# Nanobody mutations at the surface of a cyclic nucleotide-binding domain protein

The target is a cyclic nucleotide-binding domain-containing protein from Nitrososphaerota.

Target sequence: MGEIGEVMHLARSGRLIVKLSSEARPGEILVDASGKRVGKIAELIGPVKAPYASVIPMTDRTAKLVGAKVFSAGMAKPARRQRR

Starting nanobody, numbered sequentially rather than by an antibody scheme: QVQLQESGGGSVQAGGSLRLSCVASGSNLDIKFFDWYRQAPGKQRELVAGIDYDGETMYGDFVKGRFTISRDNAKNTVYLQMDSLKPEDTAVYYCAAVIRTARGVFEQYWGHGTQVTVSS

Structure prediction before any mutation:
Amino acid sequence: MGEIGEVMHLARSGRLIVKLSSEARPGEILVDASGKRVGKIAELIGPVKAPYASVIPMTDRTAKLVGAKVFSAGMAKPARRQRR
Amino acid sequence: QVQLQESGGGSVQAGGSLRLSCVASGSNLDIKFFDWYRQAPGKQRELVAGIDYDGETMYGDFVKGRFTISRDNAKNTVYLQMDSLKPEDTAVYYCAAVIRTARGVFEQYWGHGTQVTVSS
Repeated sequence: MGEIGEVMHLARSGRLIVKLSSEARPGEILVDASGKRVGKIAELIGPVKAPYASVIPMTDRTAKLVGAKVFSAGMAKPARRQRR
Repeated sequence: QVQLQESGGGSVQAGGSLRLSCVASGSNLDIKFFDWYRQAPGKQRELVAGIDYDGETMYGDFVKGRFTISRDNAKNTVYLQMDSLKPEDTAVYYCAAVIRTARGVFEQYWGHGTQVTVSS
């Protein structure tokens, strides 16, 4: 299914706060059910039994996203550990 | 299967322009969005611009109106017009696409990257 959770609200920082229903990782790219871009998970927050994700939006339509289900659509390619 | 190929990179002096292209090859592609990322040596990969299937765009803060993303759905191609280039834009630029598969899941694909070098 790929469903990660549901957008609960937009924080004052501009982050979307997602209540998680599945395992998720920082760097995951999220979309809505139609495949429209939502954002990228920046960090996991909240208690272990009730986790949330702080999501950096990748769309200007953040207010419309409250209540939307979100799905995993890949990862930002991990940076290699090289400095050069 | 799905392959992405970037083109249009090269060297240019500061203030110049380049246009990057990326074509997705494959049959019956349901491409939900394209992204351009970039990565300079020793730095983390960062999103430059993205464009969804309905034409909605987004840009990284550092772009400040200098770049324009567009797509041609008939050709499965995304473009990045880069104007007013600065030396700090020097990086490898990567195309990425998220595609809905026949099974209804979303999958991400990456190109191999194209070098952009901006000299002062």

All structures and binding effects described here are computed predictions, not laboratory measurements.

## CDR1 and the target's Arg37

What happens when the starting nanobody, the first template, receives K32R and D35E in CDR1 and R100N in CDR3? Predicted affinity decreases sharply. In the template, Asp35 forms a salt bridge with the target's Arg37, while Lys32 and Arg100 hydrogen-bond to the target backbone at Ser34 and Ala33, respectively. The mutant cannot be placed reliably, and no single mutation can be blamed from this result.

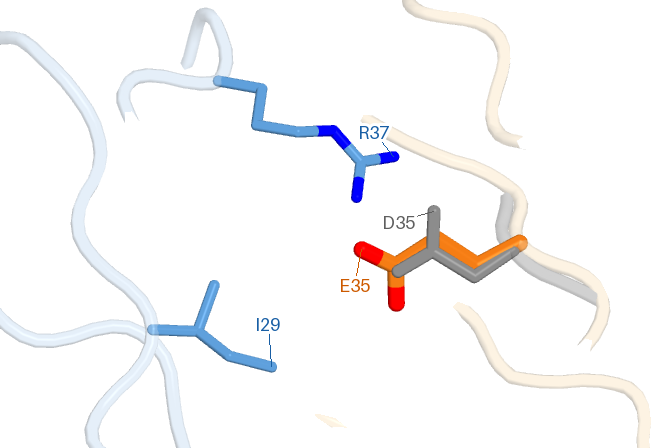
D35E near target Ile29 and Arg37, with the mutant overlaid on the template's pose, the old side chain gray, the new one orange and target residues blue. In every panel, a dashed line is a polar contact in that particular model; the text goes by what most predictions agree on, which may be fewer bonds.

What does D35E do alone? The mutant is a much poorer predicted binder, again with no dependable placement. Glutamate keeps the charge but is one methylene longer, which suggests that the salt bridge to target Arg37 needs aspartate's short reach. The template stays unchanged.

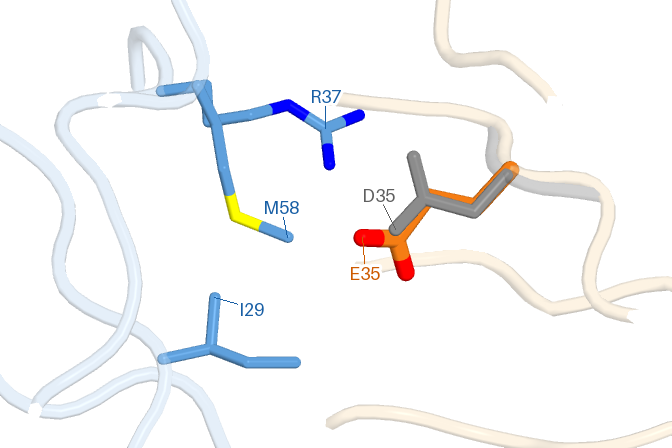
D35E overlaid on the template's pose, with target Ile29, Arg37 and Met58.

## CDR2 and the target's Lys36 and Met58

How does D52Y in CDR2 fare? Predicted binding is reduced. Asp52 pairs with the target's Lys36, whereas tyrosine lies against Lys36 and Arg37 and hydrogen-bonds to the Arg37 backbone. The nanobody moves, losing the hydrogen bonds from its Tyr53 to target Ser34 and from its Gln108 to target Met75. A bulky neutral ring seems a poor substitute for a carboxylate beside these positive side chains.

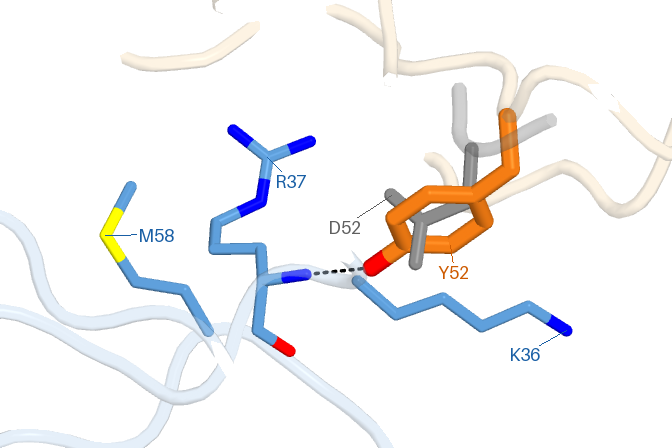
D52Y with target Lys36, Arg37 and Met58.

And the same substitution two positions along, D54Y? Predicted affinity decreases. Asp54 also forms a salt bridge with target Lys36, but tyrosine finds no lasting partner, and neighboring Tyr53 lets go of target Ser34 and Lys36. The aspartate probably both complements the lysine and helps hold the loop in place.

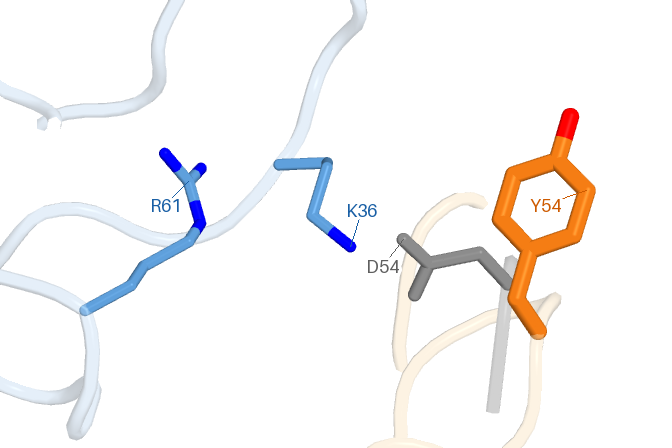
D54Y with target Lys36 and Arg61.

What comes of combining K32H in CDR1 with Y53H and M58Y in CDR2? This mutant is a poorer predicted binder. His32 keeps lysine's contacts and adds a hydrogen bond to the target's Gly35 backbone. Tyr58 retains methionine's contact with the target's own Met58, reaches Thr59 and hydrogen-bonds to the Pro57 backbone. However, His53 loses tyrosine's hold on target Ser34 and Lys36, and in CDR3, Val98 leaves target Ala73 and Phe106 leaves target Phe71. The losses apparently outweigh the gains, though the mutations cannot be judged separately.

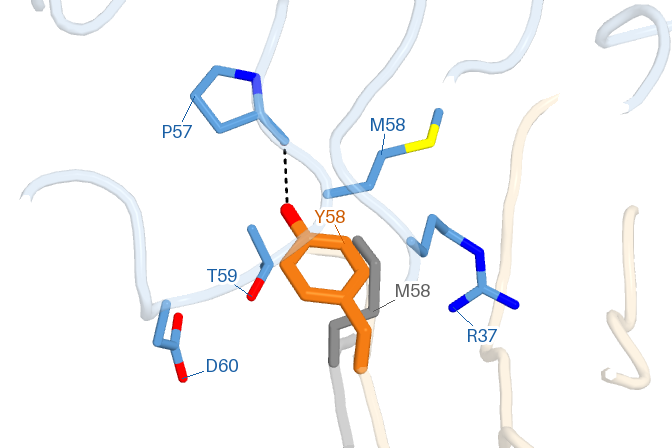
M58Y with target Arg37, Pro57, Met58, Thr59 and Asp60.

What about M58L by itself? Predicted binding is improved. Leucine preserves the contact with target Met58 and also rests against target Arg37, while the nanobody's framework Tyr37 picks up target Ala76. A branched, less flexible hydrophobic side chain may settle here more readily than methionine. This mutant becomes the template.

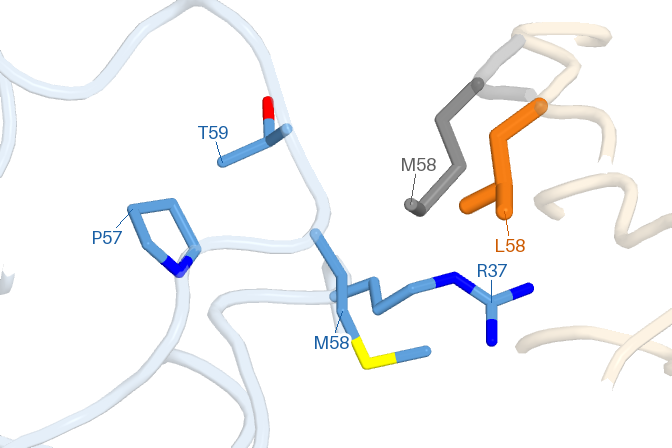
M58L with target Arg37, Pro57, Met58 and Thr59.

How does an aromatic ring compare, in L58F? Predicted binding is essentially unchanged. Phenylalanine stays on target Met58 but trades Arg37 for Thr59. The nanobody's Leu47 gains contact with target Met58, and its Glu56 with target Thr59 and Arg61. The site appears to accept either hydrophobic shape, and the template keeps leucine.

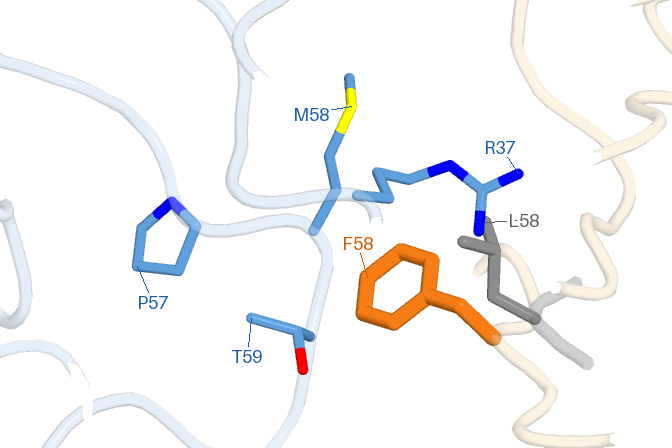
L58F with target Arg37, Pro57, Met58 and Thr59.

## CDR3 and the target's Phe71 to Met75

What is the effect of G104L in CDR3? Predicted affinity increases. Glycine has no side chain and makes no consistent contact, whereas leucine nestles against the target's Ala33 and Phe71. Nearby Phe106 gains target Ser34, although Asp54 loses some packing with target Lys36. Covering more nonpolar surface is the likely benefit, and G104L joins the template.

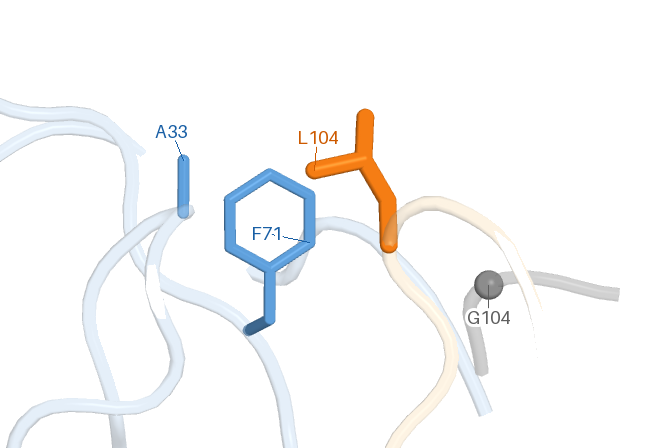
G104L with target Ala33 and Phe71.

Does removing a charge with E107Q matter? Predicted affinity stays about level. Glu107 only grazes the target's Met1, and glutamine has no regular contact at all. This CDR3 position seems peripheral, and the mutation is not kept.

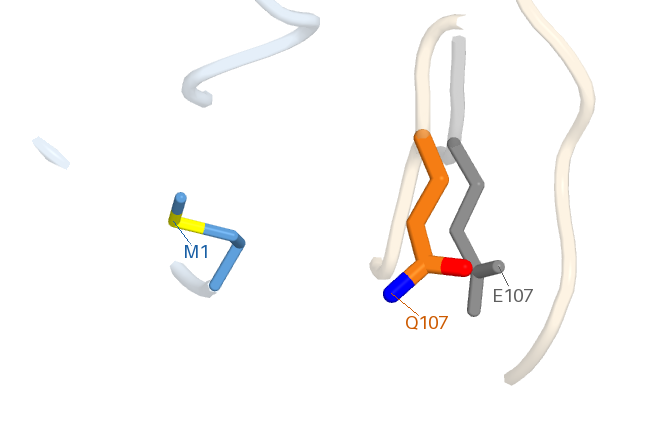
E107Q with target Met1.

What does Q108I do next door? Predicted binding is about the same. Glutamine touches target Gly74 and hydrogen-bonds to the Met75 backbone. Isoleucine gives up that bond but lies against Ala73 and Gly74, and its own backbone hydrogen-bonds to that of Ala73. Elsewhere, the nanobody's Tyr37 loses target Ala76 and its Asp52 loses packing with target Lys36. The exchange looks even, and the template retains Gln108.

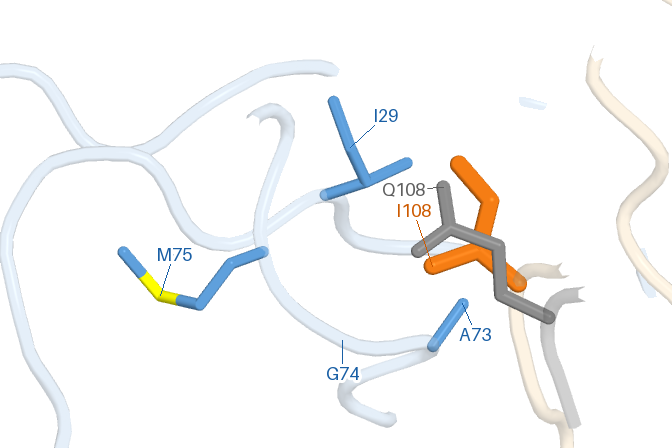
Q108I with target Ile29, Ala73, Gly74 and Met75.

## The loops around the target's Arg37

How does D35E behave in the template carrying Leu58 and Leu104? Predicted binding is greatly reduced. The salt bridge disappears, and Glu35 merely brushes target Arg37 and Met58. The nanobody's Leu58 also loses target Arg37, its Tyr37 loses target Ala76, and its Gln108 swaps contact with target Gly74 for a backbone bond to Ala73. As before, the right charge appears insufficient at the wrong length, so Asp35 stays.

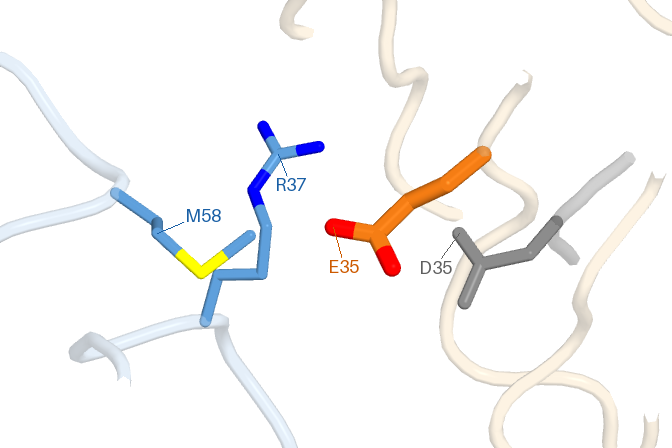
D35E with target Arg37 and Met58.

What if F33S in CDR1 is combined with L58F and Q108I? The mutant is a better predicted binder and becomes the template. Phe33 lies on target Val31 and Arg37, whereas serine only skims Arg37. Phe58 spans target Met58, Thr59 and Asp60, and Ile108 again pairs its backbone with target Ala73. The nanobody's Asp52 moves its salt bridge from target Lys36 to Arg37, while Asp54 and Glu56 close in on Lys36 and Leu47 meets target Met58. Its Lys32 loses the bond to target Ser34, and its Tyr37 leaves target Ala76.

A smaller residue at 33 may let the charges rearrange. However, F33S is never tried alone, and the other mutations are each neutral individually, so the credit belongs to the combination.

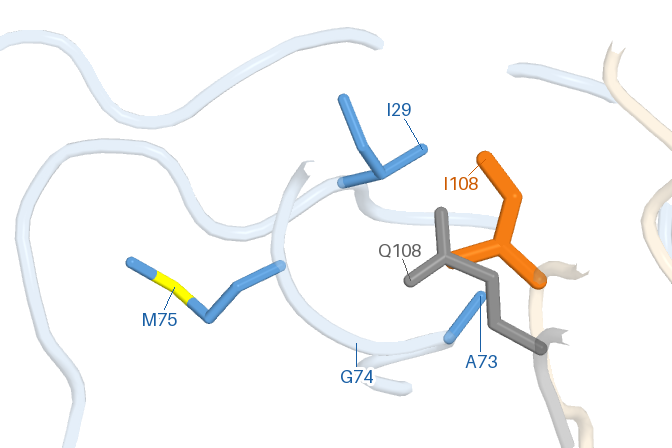
Q108I with target Ile29, Ala73, Gly74 and Met75.

What follows from S33W, G50Y in CDR2 and I108N together? Predicted affinity decreases steeply. Where Ser33 and Gly50 hardly reach target Arg37, both new rings press against it, and Trp33 also meets target Ile29 and Val31. Asn108 keeps the backbone bond to target Ala73 but exchanges isoleucine's packing for a hydrogen bond to the Met75 backbone. The nanobody repositions, and its Asp52 returns from target Arg37 to Lys36. Crowding around the arginine is a plausible cause, though no mutation is isolated.

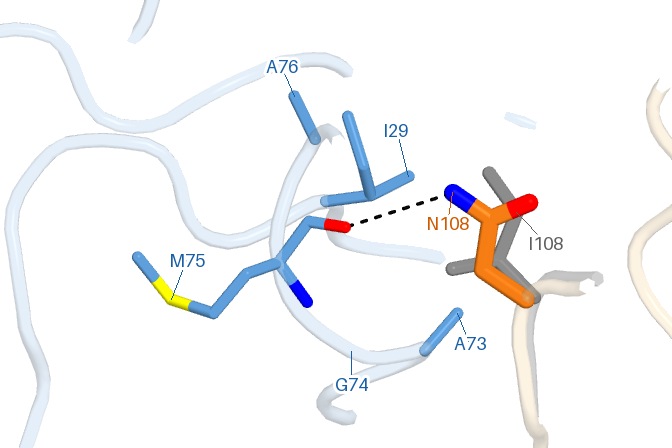
I108N with target Ile29, Ala73, Gly74, Met75 and Ala76.

What does G50I do on its own? The result is a far poorer predicted binder. Glycine sits at the edge of target Arg37, but isoleucine ends up against target Ala42 in an altered binding position. Asp52 loses its salt bridge to target Arg37, and Asp54 and Glu56 no longer lie against target Lys36. Together with the Tyr50 mutant, this suggests there is little room for a bulky side chain here, and Gly50 remains.

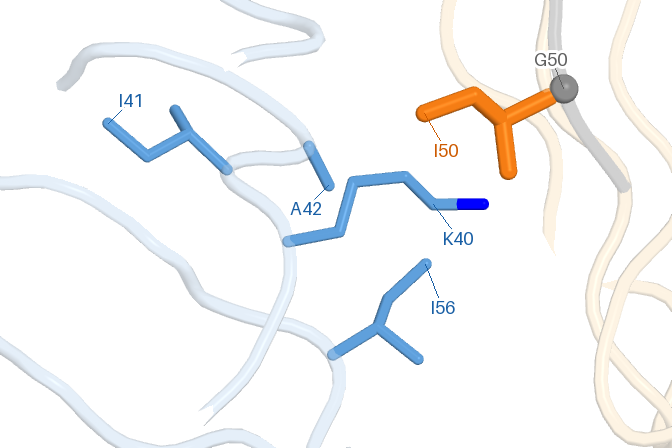
G50I with the template overlaid on the mutant's pose, showing target Lys40, Ile41, Ala42 and Ile56.

How does the template respond to D52L? Predicted binding is severely reduced. Asp52 touches target Lys36 and forms a salt bridge with Arg37, while the leucine mutant yields no trustworthy binding position. Leucine is similar in shape but uncharged, so, as with tyrosine, the missing carboxylate is the likely problem.

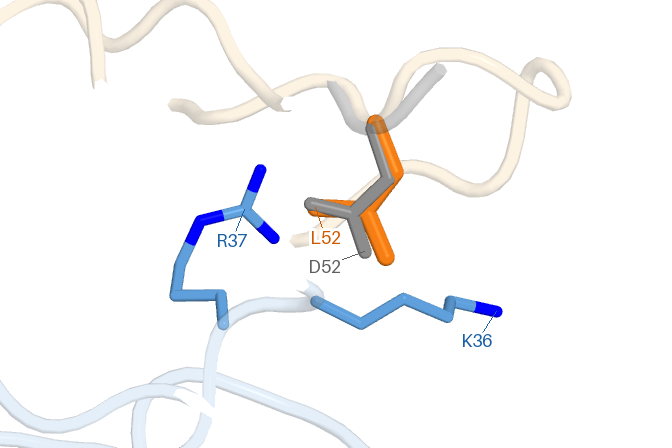
D52L overlaid on the template's pose, with target Lys36 and Arg37.

What about S33H, D52K and F58G together? Predicted affinity decreases drastically, and the mutant has no reliable placement. Histidine adds bulk where Ser33 skims target Arg37, lysine puts a positive charge beside target Lys36 and Arg37, and glycine removes the ring covering target Met58 to Asp60. Losing Asp52 could suffice, judging from D52L, but the individual shares are unknown.

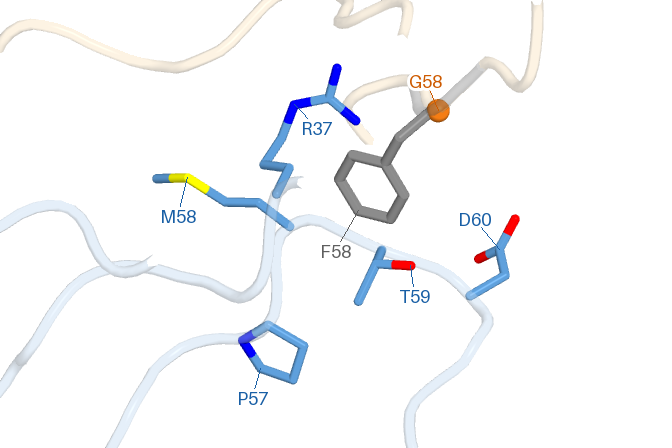
F58G overlaid on the template's pose, with target Arg37, Pro57, Met58, Thr59 and Asp60.

What does F34P do in CDR1? This mutant is a poorer predicted binder and is not kept. Phenylalanine and proline both make only glancing contact with target Arg37. The nanobody's Ser33, Tyr37 and Arg45 even gain contacts, with target Gly35, Ile29 and Lys40 respectively, so the contacts do not explain the outcome. Proline may disturb the nanobody's own backbone or core.

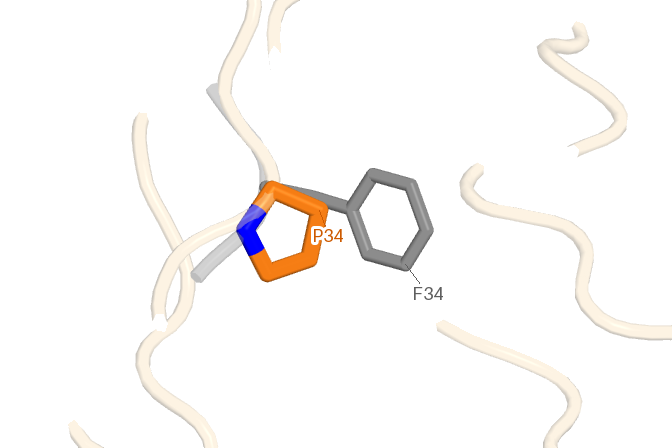
Close-up of F34P, with no target residue near enough to be drawn.

## The whole interface

The best design carries F33S, M58F, G104L and Q108I relative to the start. It is a much better predicted binder, with a confidently modelled interface.

Its sequence: QVQLQESGGGSVQAGGSLRLSCVASGSNLDIKSFDWYRQAPGKQRELVAGIDYDGETFYGDFVKGRFTISRDNAKNTVYLQMDSLKPEDTAVYYCAAVIRTARLVFEIYWGHGTQVTVSS

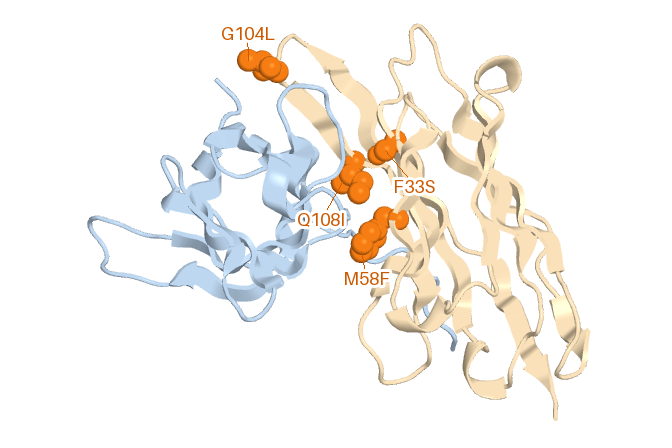
The final complex, with the target pale blue, the nanobody pale orange and side chains that differ from the start as orange spheres.

The predictions favor acidic side chains facing the target's positive patch. The nanobody's Asp35 and Asp52 pair with target Arg37, its Asp54 with Lys36, and its Glu56 with Lys36 and Arg61. Position 35 needs aspartate's length as well as its charge, and position 50 is best left as glycine. Serine at 33 is supported only as part of a combination.

They also favor nonpolar side chains around these salt bridges: leucine or phenylalanine at 58 against target Met58, and leucine at 104 beside Phe106, both covering target Phe71. The nanobody's Tyr53 rests on target Ser34 and Lys36, and its Val98 and Ile108 on target Ala73. Glutamine at 108 does about as well in a direct comparison, and the charge at 107 matters little.

The changes to avoid, according to the predictions, are lengthening Asp35, removing the negative charge at 52 or 54, adding bulk at 50 and placing proline at 34.